The target was a Roadblock/LC7 domain-containing protein from Myxococcota.

Target sequence: MRTHERRRLRATTATQALRFQLAACCKDGAIDAMVVADEDGMPLASSGDTYACDEVAARMVLVGTRIKEFAGTLLGQGVQWNVQMAKVEIEGTELLVCAVGGTAEQRTRQIARGASGALRILAA

Starting minibinder sequence: PSEEEIRRMARRAPRKFNPVVEEVRRTVREMGDEVLDIWAFLILSGKLVILLKAKLKDSSEPFKKVDELVELNDDVEEIVEELIEKLRQ

In silico complex, binder last:
Amino acid sequence: MRTHERRRLRATTATQALRFQLAACCKDGAIDAMVVADEDGMPLASSGDTYACDEVAARMVLVGTRIKEFAGTLLGQGVQWNVQMAKVEIEGTELLVCAVGGTAEQRTRQIARGASGALRILAA
Amino acid sequence: PSEEEIRRMARRAPRKFNPVVEEVRRTVREMGDEVLDIWAFLILSGKLVILLKAKLKDSSEPFKKVDELVELNDDVEEIVEELIEKLRQ
């Protein structure tokens, strides 16, 4: 197996592992959706409603240019989501871990769990 | 802040945000430009961060983004004026 193909296979496996981690976080925390995104707002992995994950990731990257953690309400046309975000640094790259819905306590707990999982999975 | 305080602020936020959206859309359209997106974040301090994305008719850029941090009690007209001023910069 060539080096870049092995690297590509590892990236795919890591993404799947992260998706499973986020799904567990959503289930255990009664969270509507969770997404891990890069600094450009591109989702690396998500669980829950895809529309919410994509929109939250895109908008939280703009918030993330200013602060490392956010908890609040996202307002748009026909949209009102309770959202939390925390930035995590993995090998010099910043990622955003976002959670939508549930309670503030659970969003905090599951974001911390998701960030720990991302560190473990992506830094390995 | 408690969950109750967060919920109370979240109920108040649309009453401020919606009139700002209406006035921004009207003002930008009168300028000959196009609002592509406008949204906001209500942060825990009770402040609202409003973000505006617009396509300007006289620009080759696909869009311009501006933002404004406001209080829930701030005047709608002043908020709109600040957003439009930033858009023109």

All structures and effects on binding described here were computed from predictions of the interface, and none was measured.

For the binder carrying A40I, predicted association with the target was strongly disfavored relative to the starting sequence. Ala40, in the binder's first strand, had made a backbone hydrogen bond with target Leu75 and packed against it. With isoleucine no reliable complex emerged, suggesting little room for a branched side chain.

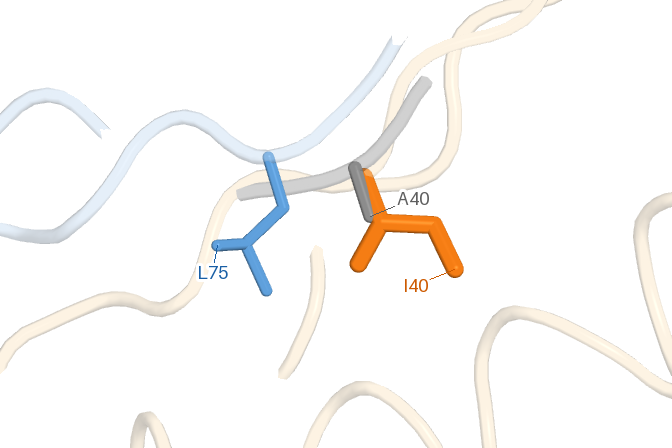
A40I beside target Leu75, with the old side chain in gray, the new one in orange and the target in blue. These views use one predicted model apiece and draw its polar contacts as dashes; the description keeps to bonds found in a majority of the models.

F17W/L48R rendered the modelled binder far less sticky toward the target. Phe17, in the binder's first helix, had rested on target Leu75 and Gly76, while Leu48 in its second strand grazed Leu75. The variant could not be placed with confidence, perhaps because of the larger ring, the new charge, or both.

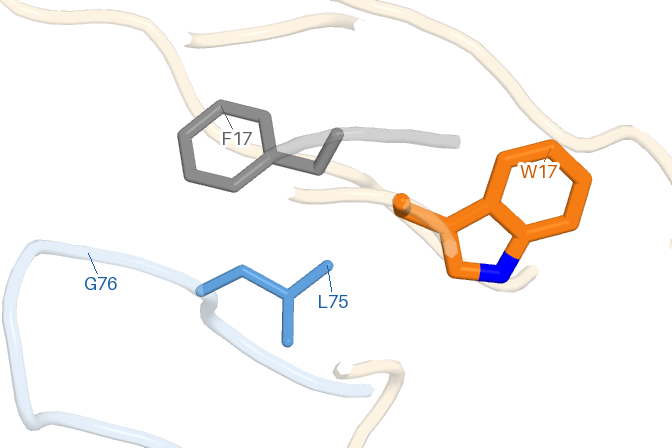
F17W laid onto the parent's pose, with target Leu75 and Gly76.

For L48K/K65R, predicted binding was far lower. Binder Leu48 and third-strand Lys65 had only brushed target Leu75 and Leu62, respectively. Such marginal contacts did not explain the loss of a well-defined complex, and neither mutation was tested alone.

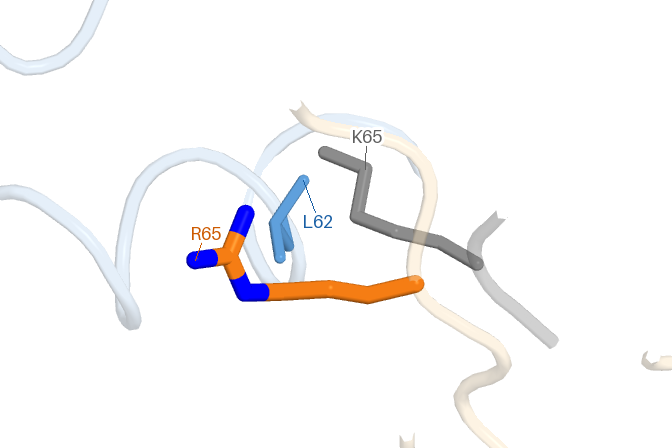
K65R laid onto the parent's pose, with target Leu62.

With A13T, computed association was strongly disfavored. Ala13, in the binder's first helix, had lain just within reach of target Leu75. The variant had no dependable binding mode, possibly because threonine crowded that spot or suited the helix less well.

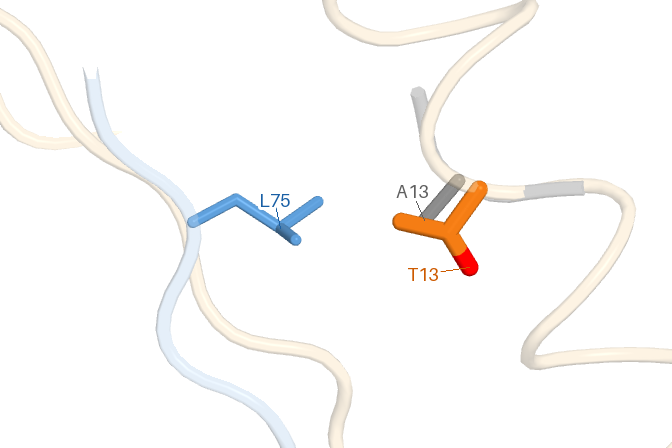
A13T beside target Leu75.

I43G made the binder stickier in the prediction and entered the parent sequence. Ile43, in the binder's first strand, had skimmed target Phe70, and glycine lightly touched both Phe70 and Ala71. That small difference did not explain the gain, though removing the side chain may have let the strand settle more easily.

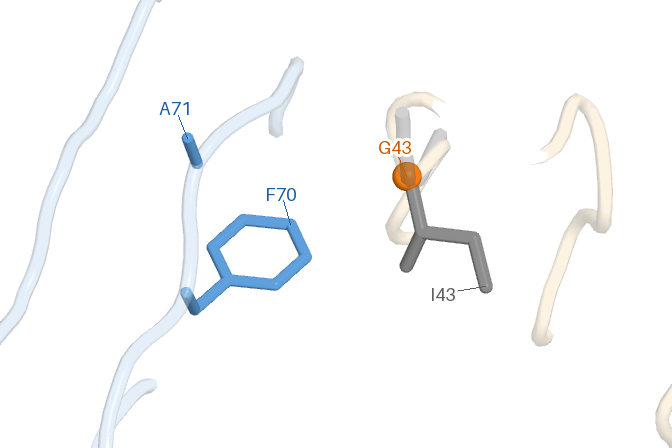
I43G beside target Phe70 and Ala71.

For I38L/L44E, predicted binding was lower than for the new parent sequence. Binder position 38 stayed peripheral. In the loop after the binder's first strand, Glu44 kept leucine's packing on target Ala71, added a backbone hydrogen bond to it and reached Gly72. Elsewhere, binder Trp39 took over from Phe17 on target Leu75 and Gly76, and binder Asp37 replaced Arg25 in bonding to target Gln77. This rearrangement may have cost more than the new contacts returned.

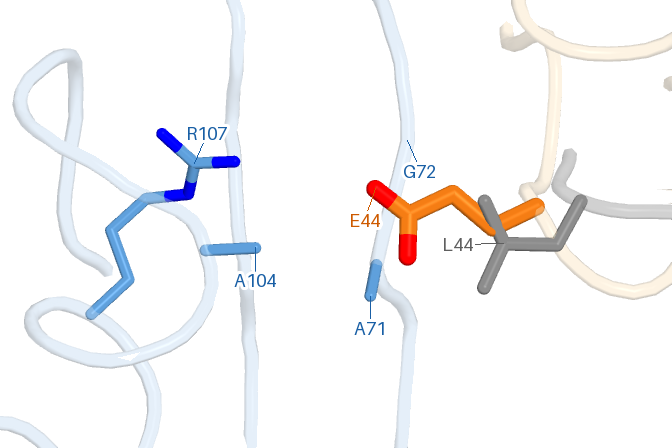
L44E with target Ala71, Gly72, Ala104 and Arg107.

For the binder carrying A40D, modelled association was heavily disfavored. No credible complex remained to preserve alanine's backbone bond and packing with target Leu75. Aspartate added both bulk and a charge that would probably be costly to bury against leucine.

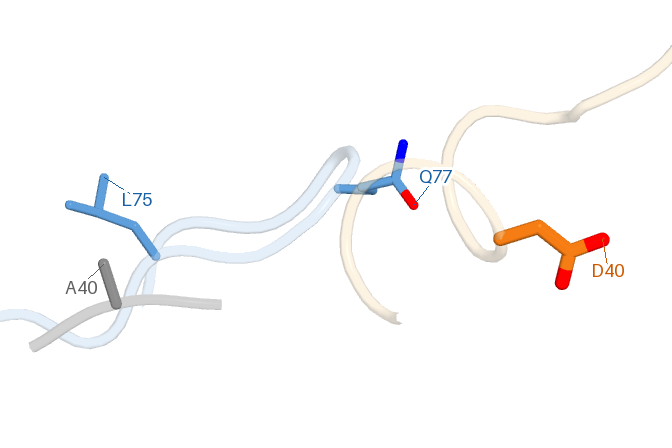
A40D laid onto the parent's pose, with target Leu75 and Gln77.

D37A was predicted to leave the binder far less sticky. Asp37, in the binder's first strand, had formed a salt bridge with Arg59 on a target helix. Without the carboxylate the binder's placement became uncertain, suggesting that this charge pair helped anchor the strand.

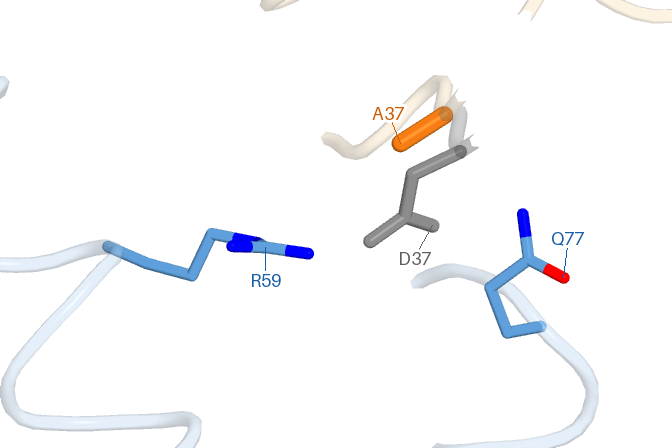
D37A with target Arg59 and Gln77.

For A40L, computed binding was far lower. Alanine's close fit against target Leu75 gave way to an ill-defined complex. Since nonpolar leucine fared like isoleucine and aspartate, size looked like the shared problem.

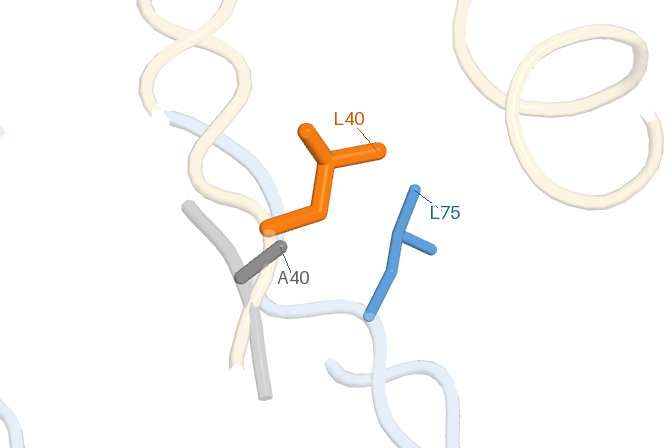
A40L beside target Leu75.

With F17Y, predicted association was strongly disfavored relative to the parent sequence. Tyrosine added only a hydroxyl to the binder ring that had covered target Leu75 and Gly76, yet no trustworthy arrangement was found. The site may have lacked space or a hydrogen-bond partner for that group.

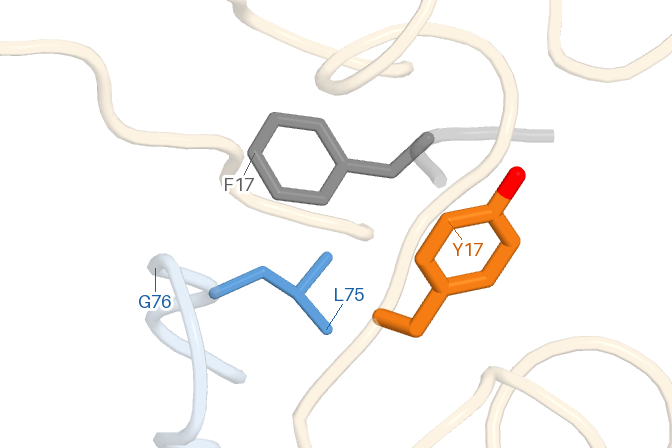
F17Y laid onto the parent's pose, with target Leu75 and Gly76.

V49L rendered the modelled binder much stickier and was carried forward with I43G. Val49, in the binder's second strand, had just reached target Arg66, and leucine made light contact with Val63 as well. The longer nonpolar side chain plausibly filled space against the target helix, although the contact change was modest for so large a gain.

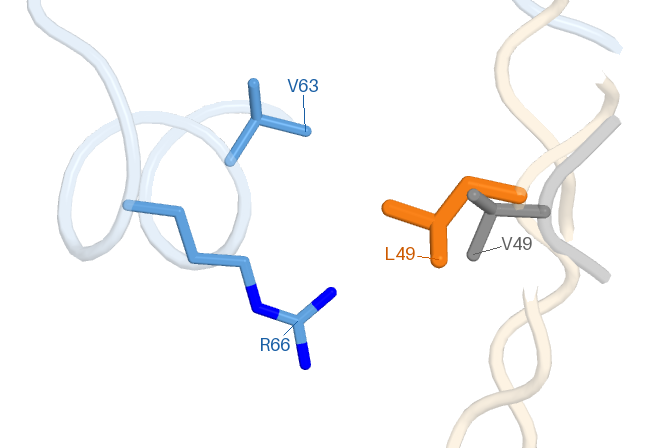
V49L beside target Val63 and Arg66.

For F17T, predicted binding was far lower. Small, polar threonine replaced the binder ring lying on target Leu75 and Gly76, and the complex became uncertain. Together with the tyrosine result, this pointed to a need for phenylalanine's particular size and nonpolar surface.

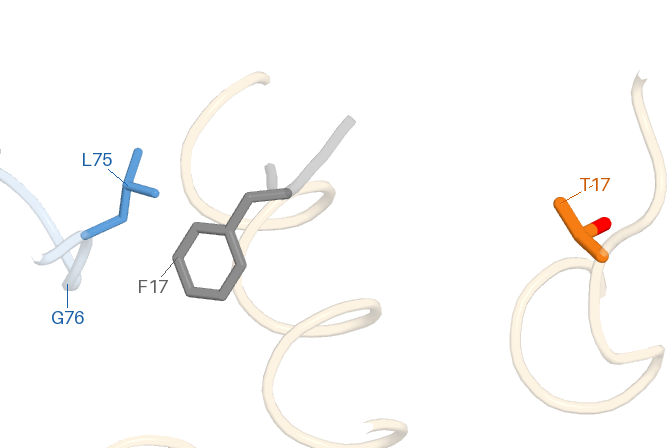
F17T laid onto the parent's pose, with target Leu75 and Gly76.

For the binder carrying A40F, computed association was strongly disfavored. With an aromatic ring replacing the methyl group next to target Leu75, the binder could not be positioned reliably. As with the other substitutions here, extra bulk probably kept the two backbones from pairing.

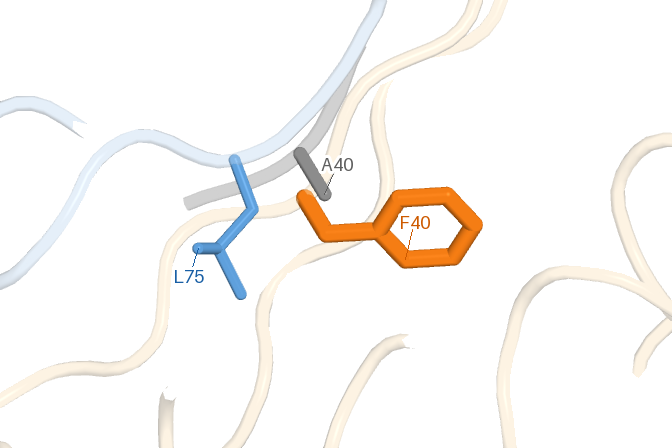
A40F beside target Leu75.

F17W/L44F made the binder far less sticky in the prediction. It enlarged the binder side chains that had met target Leu75 and Gly76 (Phe17) and target Ala71 (Leu44), and yielded no convincing complex. Earlier results at position 17 made tryptophan the likelier cause, but the effect of L44F was not isolated.

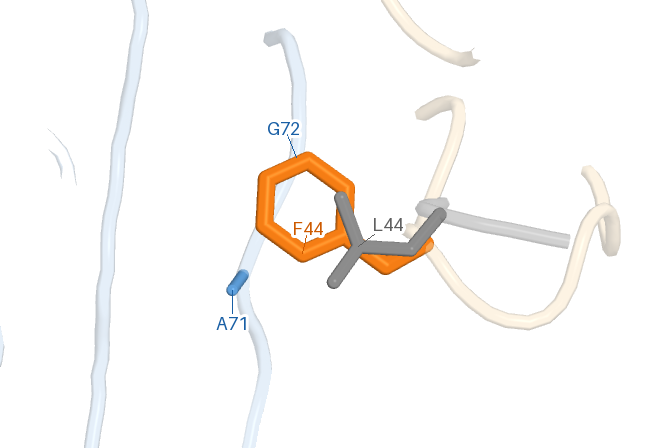
L44F beside target Ala71 and Gly72.

For A10Q/P14V, predicted binding was higher, and both first-helix mutations joined the parent sequence. Binder Ala10 had made a backbone hydrogen bond to target Gln80, whereas Gln10 hydrogen-bonded to target Thr73 and Asn82 and packed on Thr73. Binder Val14 kept proline's contact with target Leu75. Glutamine's reach to polar strand residues may have helped, as may removing a proline from a helix, but the two effects could not be separated.

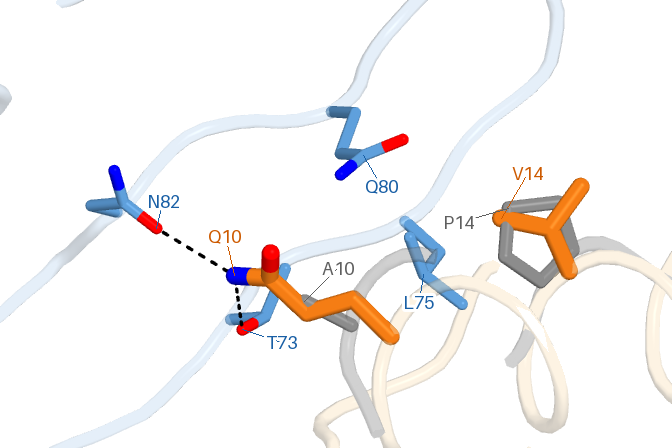
A10Q/P14V with target Thr73, Leu75, Gln80 and Asn82.

With L51V, modelled association was favored over the parent sequence, and the mutation was kept. Both side chains packed on target Leu62 from the binder's second strand, so the contact changes lay elsewhere. Binder Trp39 gained target Val63, and binder Phe41 traded target Arg59 and Phe70 for Ile67. Binder Leu42 lost its packing on target Thr73, while binder Asp37 came near the like-charged target Glu55. The smaller valine may have let the aromatic residues seat well enough to offset those costs.

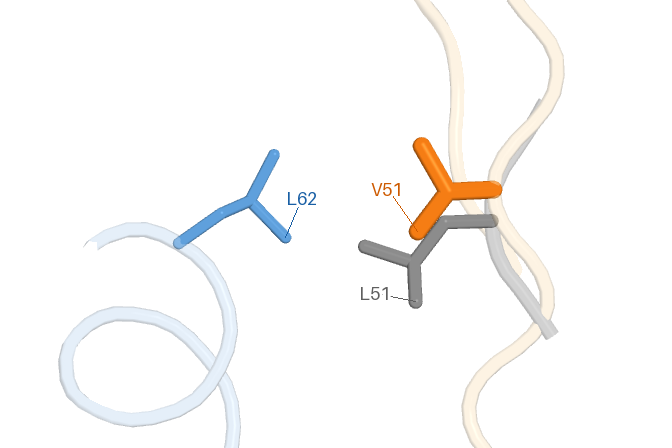
L51V beside target Leu62.

W39I was predicted to render the binder far less sticky. Trp39, in the binder's first strand, had spanned target Arg59, Leu62, Val63 and Leu74, and isoleucine kept all but Val63. Binder Phe41 also shifted from target Ile67 and Ala71 to Phe70. New contacts from binder Gln10 to target Gln80 and binder Ala40 to target Leu75 did not compensate, suggesting that the broad indole mattered for filling the space between target helix and strand.

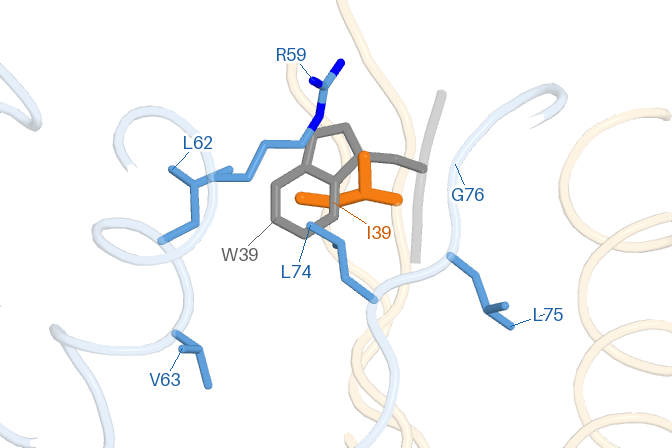
W39I with target Arg59, Leu62, Val63, Leu74, Leu75 and Gly76.

For F41E/L42T, computed binding was far lower. Phe41, in the binder's first strand, had nestled among target Met60, Val63, Ile67, Ala71, Gly72, Leu74 and Val83, whereas glutamate met only Val63 and Phe70. Binder Thr42 retained leucine's backbone bond with target Thr73, but binder Trp39 lost target Val63 and binder Ser45 lost its backbone bond to target Glu69. A charge in a hydrophobic pocket was the likeliest cause, though L42T may have contributed.

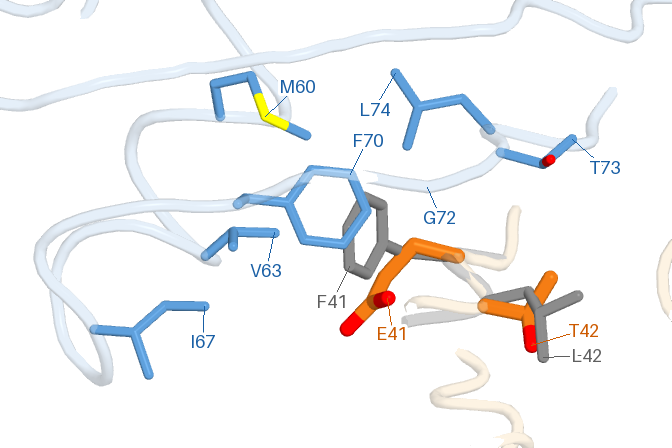
F41E/L42T with target Met60, Val63, Ile67, Phe70, Gly72, Thr73 and Leu74.

The best design carried A10Q/P14V/I43G/V49L/L51V. Its interface was modelled with confidence, and its predicted binding was far better than that of the start.

Final sequence: PSEEEIRRMQRRAVRKFNPVVEEVRRTVREMGDEVLDIWAFLGLSGKLLIVLKAKLKDSSEPFKKVDELVELNDDVEEIVEELIEKLRQ

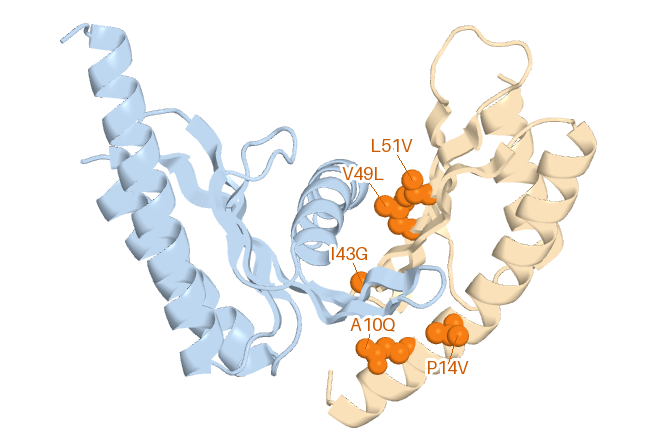
The whole final complex, with the target in pale blue, the binder in pale orange and side chains that differ from the start as orange spheres.

The predictions favored a binder strand paired with the target's, with backbone hydrogen bonds from binder positions 40 and 42 to target Leu75 and Thr73. That strand did best with large aromatics, Trp39 and Phe41, in the hydrophobic space between target helix and strand, an acidic Asp37 opposite target Arg59, and minimal side chains at Ala40 and Gly43. On the binder's second strand, Leu49 and Val51 gave the preferred nonpolar fit against the target helix. On its first helix, the predictions favored Phe17 over target Leu75 and Gly76, along with polar Gln10 and nonpolar Val14 as a pair.

They argued against enlarging binder Ala40 or Ala13, replacing Phe17, shrinking Trp39 or removing the charge of Asp37. Charged residues at binder positions 41, 44 and 48 also looked best avoided, though each was seen only alongside another mutation.